Student: The target is an (S)-ureidoglycine aminohydrolase cupin domain-containing protein, possibly just one domain of it. The site lies mostly on strands and mixes aromatic side chains with polar and charged ones.

Target sequence: MKISIHKPSEKEIDNKGIRSWPIWTCEASEFDWEYDQLESCLLLDGEVEVISDNELVKFGVGDFVVFPKGLKCRWKVIRPVRKHYSFG

Starting minibinder: SRAPRRRLEAMEAEIAPLIEELRVLSRELEAGPNDPEKFEQFVAVYEETRAGIEAYAAYLEEIGEPPNAPLRIMERILAQYGGIMAKIRERMNQ

Predicted starting complex, target first:
């Protein structure tokens, strides 16, 4: 299972309707997480490290990140996060 | 200062088993054939979990505290199971 990251263009953001997705915010924190659904998200603010058995990824403002269903990981929110997200 | 913290921790402890029940029910529903009675149980636990999280948020507001990381994490958990609930309902209607 692999986390994907890229920086989408404004055209991609508009075409996918990402800005209509709900917002999640979280203060600096560290927590375990298990994905029972795939998550797609666009970071508007923040700095995050995510560690799983297979990889460590870092991402922040402007990154579009996809977490696969079944991923078990630990989130480290280094700077408070604000992101659009969609499950499924 | 310790009383509000203890109350928040107690509320988190009341919500945690509901979240575990959501996990178990959702996995059973996804893995097996359509089961309307189990789905109604899942919806009921989902609504009880939502109510608990809302009470937690309301308590933070009552004591003048901003949303905290536990609240945000629980809200994210609820959003995930809300999506799963929608998927299962759609499957059962087919």
């Amino acid at each position: 299972m692999k986390i994907s990251i890229h920086k989408p263009s404004e055209k991609e953001i508009d075409n996918k309707g990402i800005r209509s997705w709900p917002i999640w915010t979280c203060e600096a924190s560290e927590f375990d997480w298990e994905y029972d659904q795939l998550e797609s998200c666009l970071l508007l603010d923040g700095e995050v490290e995510v560690i799983s058995d297979n990889e460590l990824v870092k991402f922040g403002v402007g990154d579009f990140v996809v977490f696969p269903k079944g991923l078990k990981c630990r989130w480290k929110v280094i700077r408070p996060v604000r992101k659009h997200y969609s499950f499924g | 200062s310790r009383a509000p913290r203890r109350r928040l921790e107690a509320m988190e402890a009341e919500i945690a088993p509901l979240i575990e029940e959501l996990r178990v029910l959702s996995r059973e529903l996804e893995a097996g054939p359509n089961d309307p009675e189990k789905f109604e149980q899942f919806v009921a636990v989902y609504e009880e979990t939502r109510a608990g999280i809302e009470a937690y948020a309301a308590y933070l507001e009552e004591i003048g505290e901003p949303p905290n990381a536990p609240l945000r994490i629980m809200e994210r958990i609820l959003a995930q199971y809300g999506g799963i609930m929608a998927k299962i309902r759609e499957r059962m209607n087919q």

How are the substitutions judged?

Tutor: Nothing here is measured: structures are predicted by computer, and outcomes come from assessing their interfaces. Each design is made from the best so far, the incumbent, and compared with it.

Student: Binder R27, on helix 1, forms salt bridges with target E34 and D36. What does R27→H do?

Tutor: Computed binding goes down sharply, and the binder cannot be placed reliably. Histidine, shorter and mostly neutral, probably cannot pair with both acids.

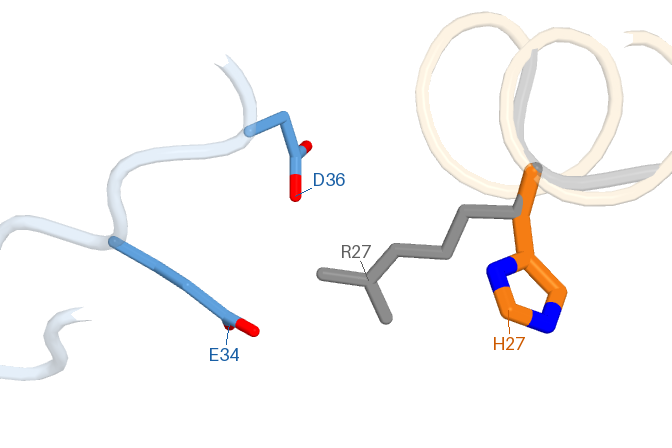
R27→H overlaid on the earlier pose near target E34 and D36, with the old side chain gray, the new orange and target residues blue. In every panel, a dashed line is a polar contact in that particular model; only those that persist from model to model count as bonds in the text.

Student: On helix 3, binder I73 rests against target F31. What about I73→L?

Tutor: It ranks worse, with an uncertain binding mode. Moving the side chain's branch may spoil the fit against the ring.

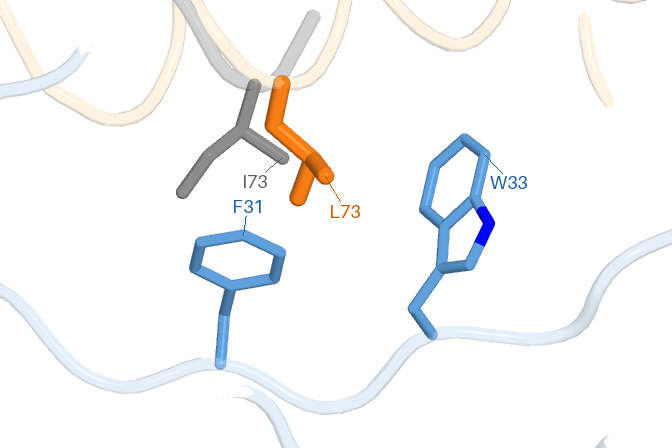
I73→L with target F31 and W33.

Student: And R23→L on helix 1, where the arginine only grazes target D36?

Tutor: Predicted binding is greatly reduced, and no dependable complex emerges. So faint a contact hardly explains this, though positive charge near the target's acids may matter.

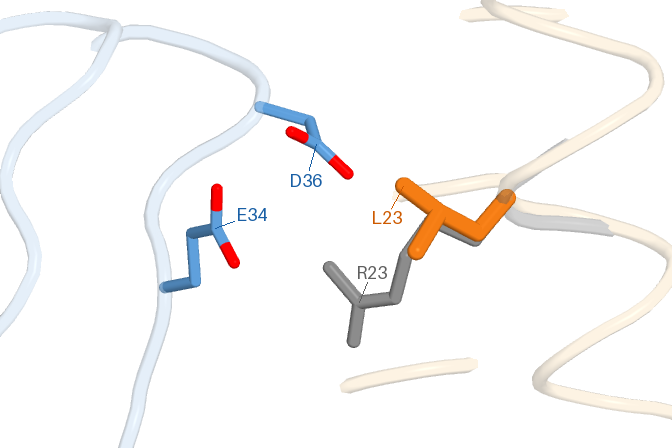
R23→L overlaid on the earlier pose near target E34 and D36.

Student: Binder Q80, on helix 3, hydrogen-bonds to the target backbone at D36 and Q37 and leans on D36 and F87. How does Q80→N fare?

Tutor: It ranks far worse, without a settled pose. Asparagine keeps the amide but is one carbon shorter, perhaps too short to reach that backbone.

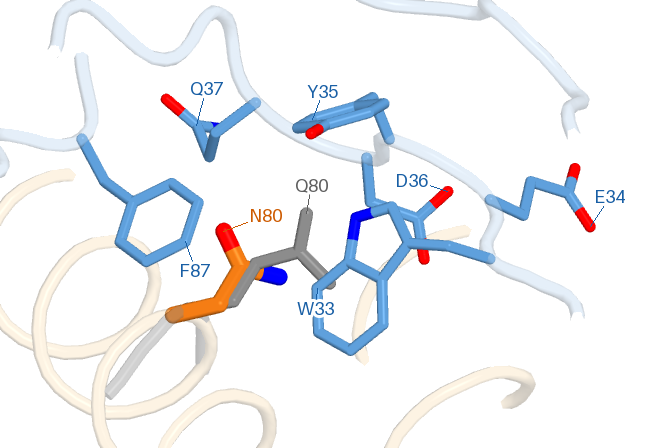
Q80→N overlaid on the earlier pose near target D36, Q37 and F87.

Student: Binder R72, also on helix 3, lies along target W24, T25 and C26, with a backbone hydrogen bond to W24 and another bond to T25. What happens with R72→I?

Tutor: It is predicted to be very damaging, and the placement becomes doubtful. Isoleucine branches close to the backbone and may crowd the target strand.

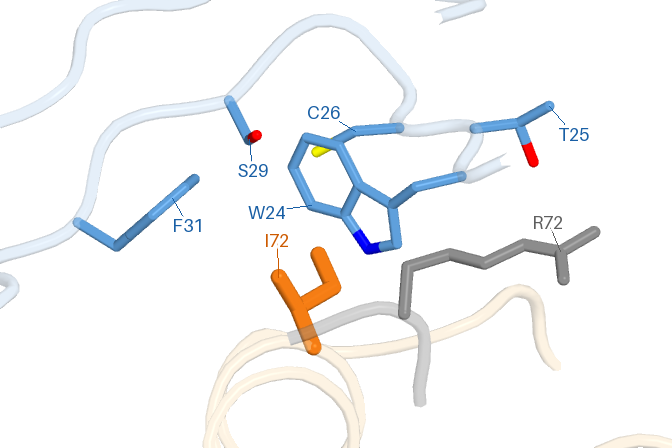
R72→I with target W24, T25 and C26.

Student: Further along that helix, binder K87 hydrogen-bonds to target Q37. What of K87→R?

Tutor: This is expected to reduce affinity substantially. The charge is retained, and without a trustworthy pose the cause is unclear.

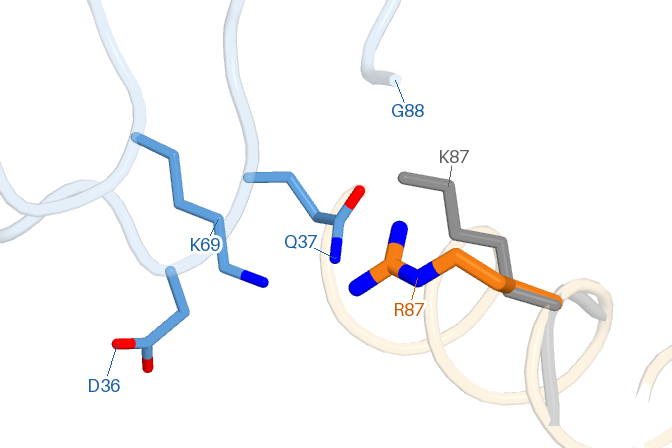
K87→R overlaid on the earlier pose near target D36, Q37 and K69.

Student: Binder G83, on helix 3, has no consistent target contact. What does G83→S do?

Tutor: Computed binding goes up markedly, making this the incumbent. The serine hydrogen-bonds to target Q37 and the backbone of target F87, while binder R76 gains contact with F87. A small hydroxyl seems to reach partners glycine cannot, and may also steady the helix.

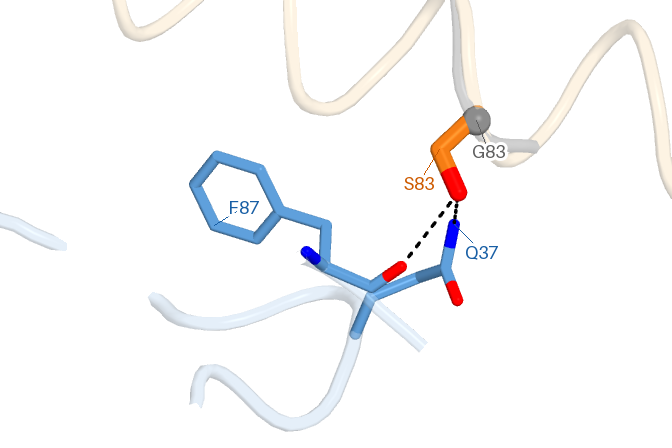
G83→S with target Q37 and F87.

Student: With S83 carried forward, what about R27→N, replacing the arginine paired with target E34 and D36?

Tutor: The design ranks far worse and has no reliable placement. A short, neutral amide cannot form salt bridges, which likely explains the loss.

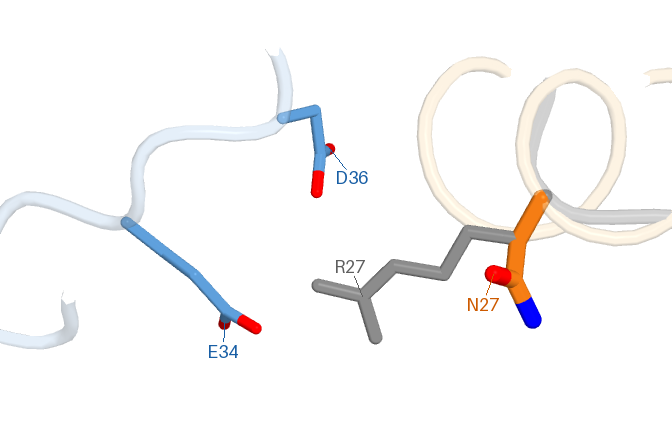
R27→N overlaid on the earlier pose near target E34 and D36.

Student: Binder A79, on helix 3, sits against target Y85 and F87. And A79→L?

Tutor: Predicted binding falls steeply, leaving the complex uncertain. Leucine's shape may fit poorly against those rings.

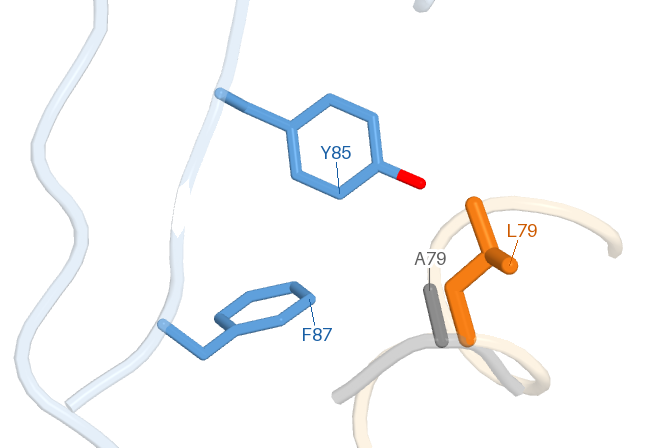
A79→L with target Y85 and F87.

Student: What does I73→L do in this incumbent, where the isoleucine still touches target F31?

Tutor: Again it ranks worse. This time leucine is modelled against both target F31 and W33, suggesting that an extra contact need not mean a better fit.

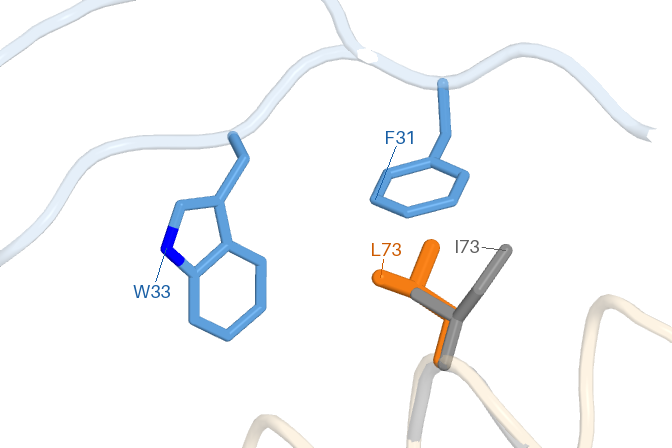
I73→L beside target F31 and W33.

Student: Binder R72 still has its backbone bond to target W24 and lies along W24, T25 and C26. How about R72→M?

Tutor: Computed binding drops a long way. Methionine keeps the backbone bond and touches target T25 and C26, but no longer rests on W24, which may contribute.

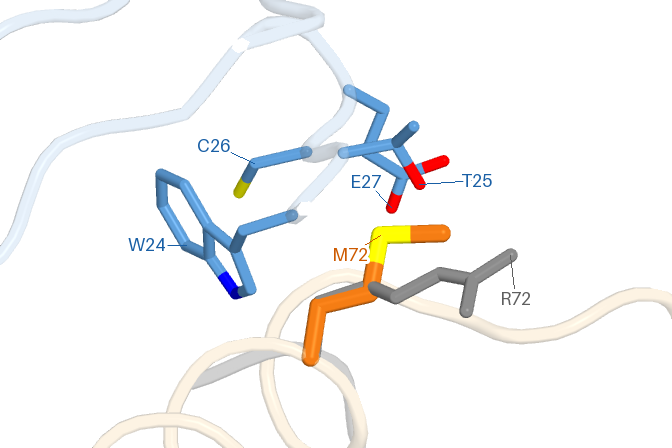
R72→M with target W24, T25, C26 and E27.

Student: And R72→G, starting from those same contacts?

Tutor: It is predicted to be highly damaging. Only the backbone bond to target W24 survives there, and binder A69 loses its backbone bond and packing with target E27. Glycine probably offers too little surface and loosens the helix.

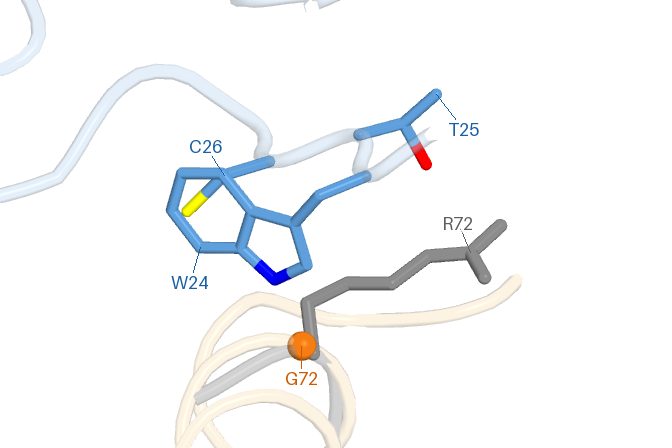
R72→G with target W24, T25 and C26.

Student: What about R72→S, against the same target strand?

Tutor: That is expected to enhance affinity, and it becomes the incumbent. Serine keeps the backbone bond to target W24, touches W24 and C26, and hydrogen-bonds to the backbone of T25. A compact polar group seems to suit this close approach.

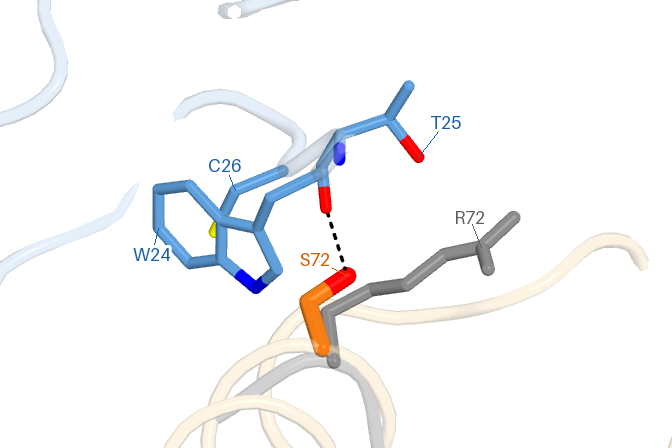
R72→S with target W24, T25 and C26.

Student: From that serine, with its contacts to target W24, T25 and C26, what does S72→H do?

Tutor: It ranks far worse. Histidine retains those interactions and also rests on target T25, so the contacts do not explain it. The ring may be too bulky.

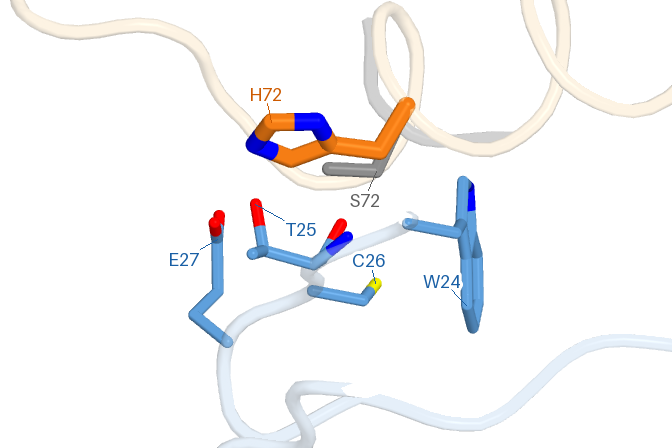
S72→H with target W24, T25, C26 and E27.

Student: Keeping S72 and S83, what about R27→Y, at the salt bridges to target E34 and D36?

Tutor: Predicted binding is severely reduced, with no convincing pose. Like histidine and asparagine, tyrosine lacks the long, positively charged arm those acids appear to need.

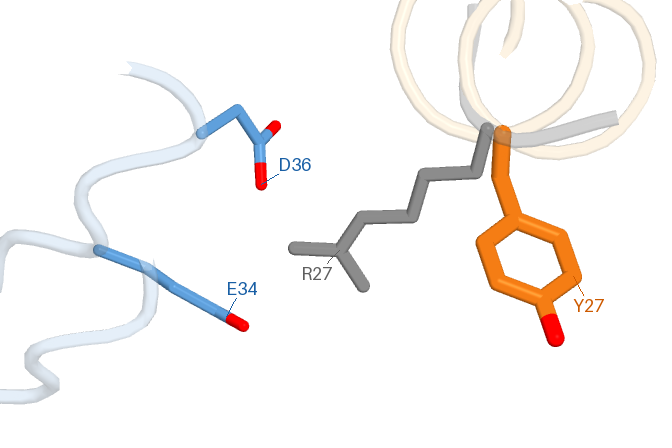
R27→Y overlaid on the earlier pose near target E34 and D36.

Student: Binder P67, in a loop, just brushes target E27. And P67→H?

Tutor: Predicted binding is essentially unchanged, so the incumbent stays. Histidine also only skims that glutamate, suggesting a peripheral position.

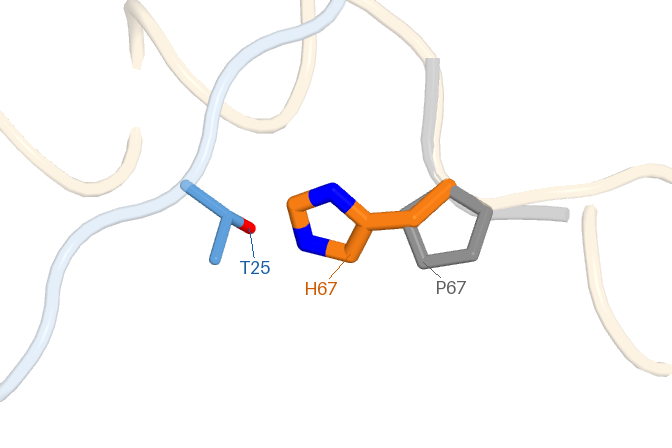
P67→H with target T25.

Student: Binder R76, on helix 3, touches target W24, W33 and W75, hydrogen-bonds to Y35 and forms a salt bridge with E39, close to the target's positive K83. What does R76→H do?

Tutor: Computed binding goes up, giving a new incumbent. Histidine nestles among target W24, W33, E39, Y85 and F87 and hydrogen-bonds to E39 and K83, while binder S83 gains packing against target F87. The ring plausibly suits this aromatic pocket and relieves charge repulsion, outweighing the lost salt bridge.

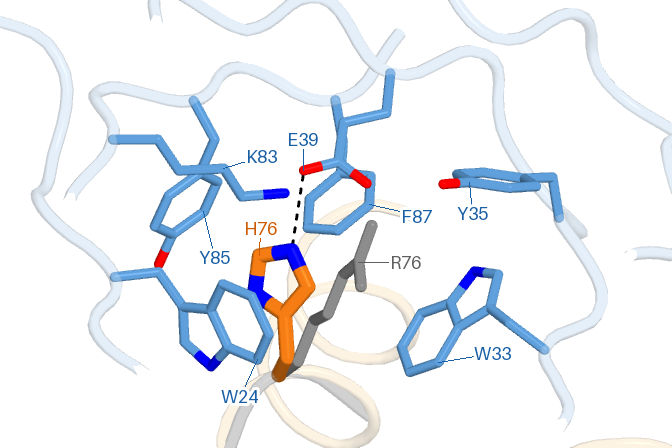
R76→H with target W24, W33, Y35, E39, K83, Y85 and F87.

Student: With H76 retained, binder A79 touches target Y85. How does A79→I fare?

Tutor: It is predicted to be tolerated, ranking about level, and alanine stays. Isoleucine reaches target Y85 and F87, but binder R23 loses a salt bridge to target D36, and binder S83 its packing against F87. Gains and losses may cancel, and size alone seems not to explain leucine's result in the earlier incumbent.

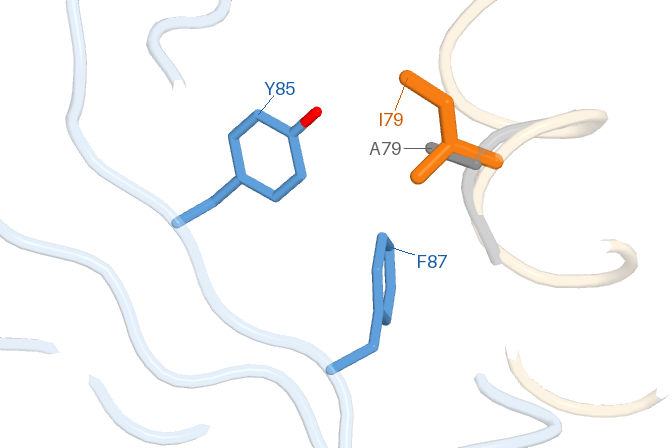
A79→I with target Y85 and F87.

Student: Binder I15, on helix 1, makes no lasting target contact. What about I15→L?

Tutor: Computed binding stays about the same, and the incumbent holds. Leucine does not engage the target either, which is probably why.

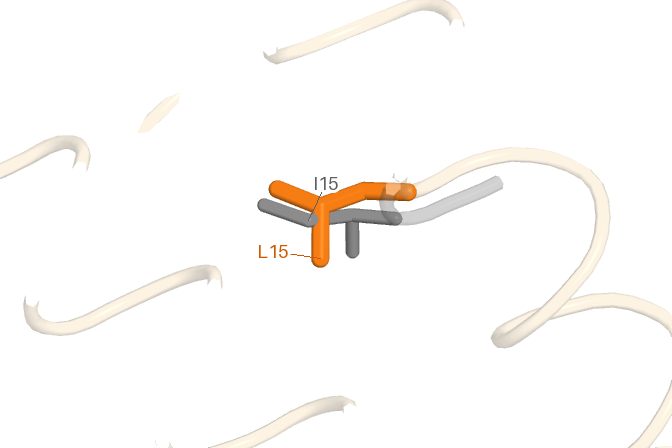
I15→L, with no target residue near enough to draw.

Student: Which design ranks best overall?

Tutor: The one combining G83→S, R72→S and R76→H. It ranks far better than the start, and its interface is predicted with confidence.

Its sequence: SRAPRRRLEAMEAEIAPLIEELRVLSRELEAGPNDPEKFEQFVAVYEETRAGIEAYAAYLEEIGEPPNAPLSIMEHILAQYGSIMAKIRERMNQ

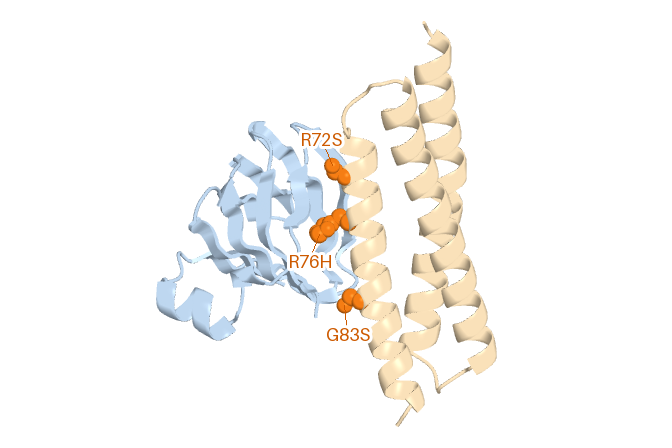
The final complex, with the target pale blue, the binder pale orange and side chains that differ from the start as orange spheres.

Student: So what does this target want from a binder?

Tutor: The predictions favor compact hydrogen-bonding side chains along helix 3: serine at 72 against the target strand, histidine at 76 in the aromatic pocket, and serine at 83 beside target F87. In the final model that last serine keeps only its packing, so its hydrogen bonds may not be essential.

They also favor isoleucine at binder position 73 against target F31, glutamine at 80 to reach the target backbone, and alanine or isoleucine at 79. On helix 1, they favor R23 and R27, both modelled in salt bridges with target E34 and D36.

They argue against removing either of those charges, shortening Q80, putting leucine at 73 or 79, or using glycine or a bulky side chain at 72. Lysine ranks well above arginine at binder position 87 in the starting design, though it ends up near the like charge of target K69, and that preference remains unexplained.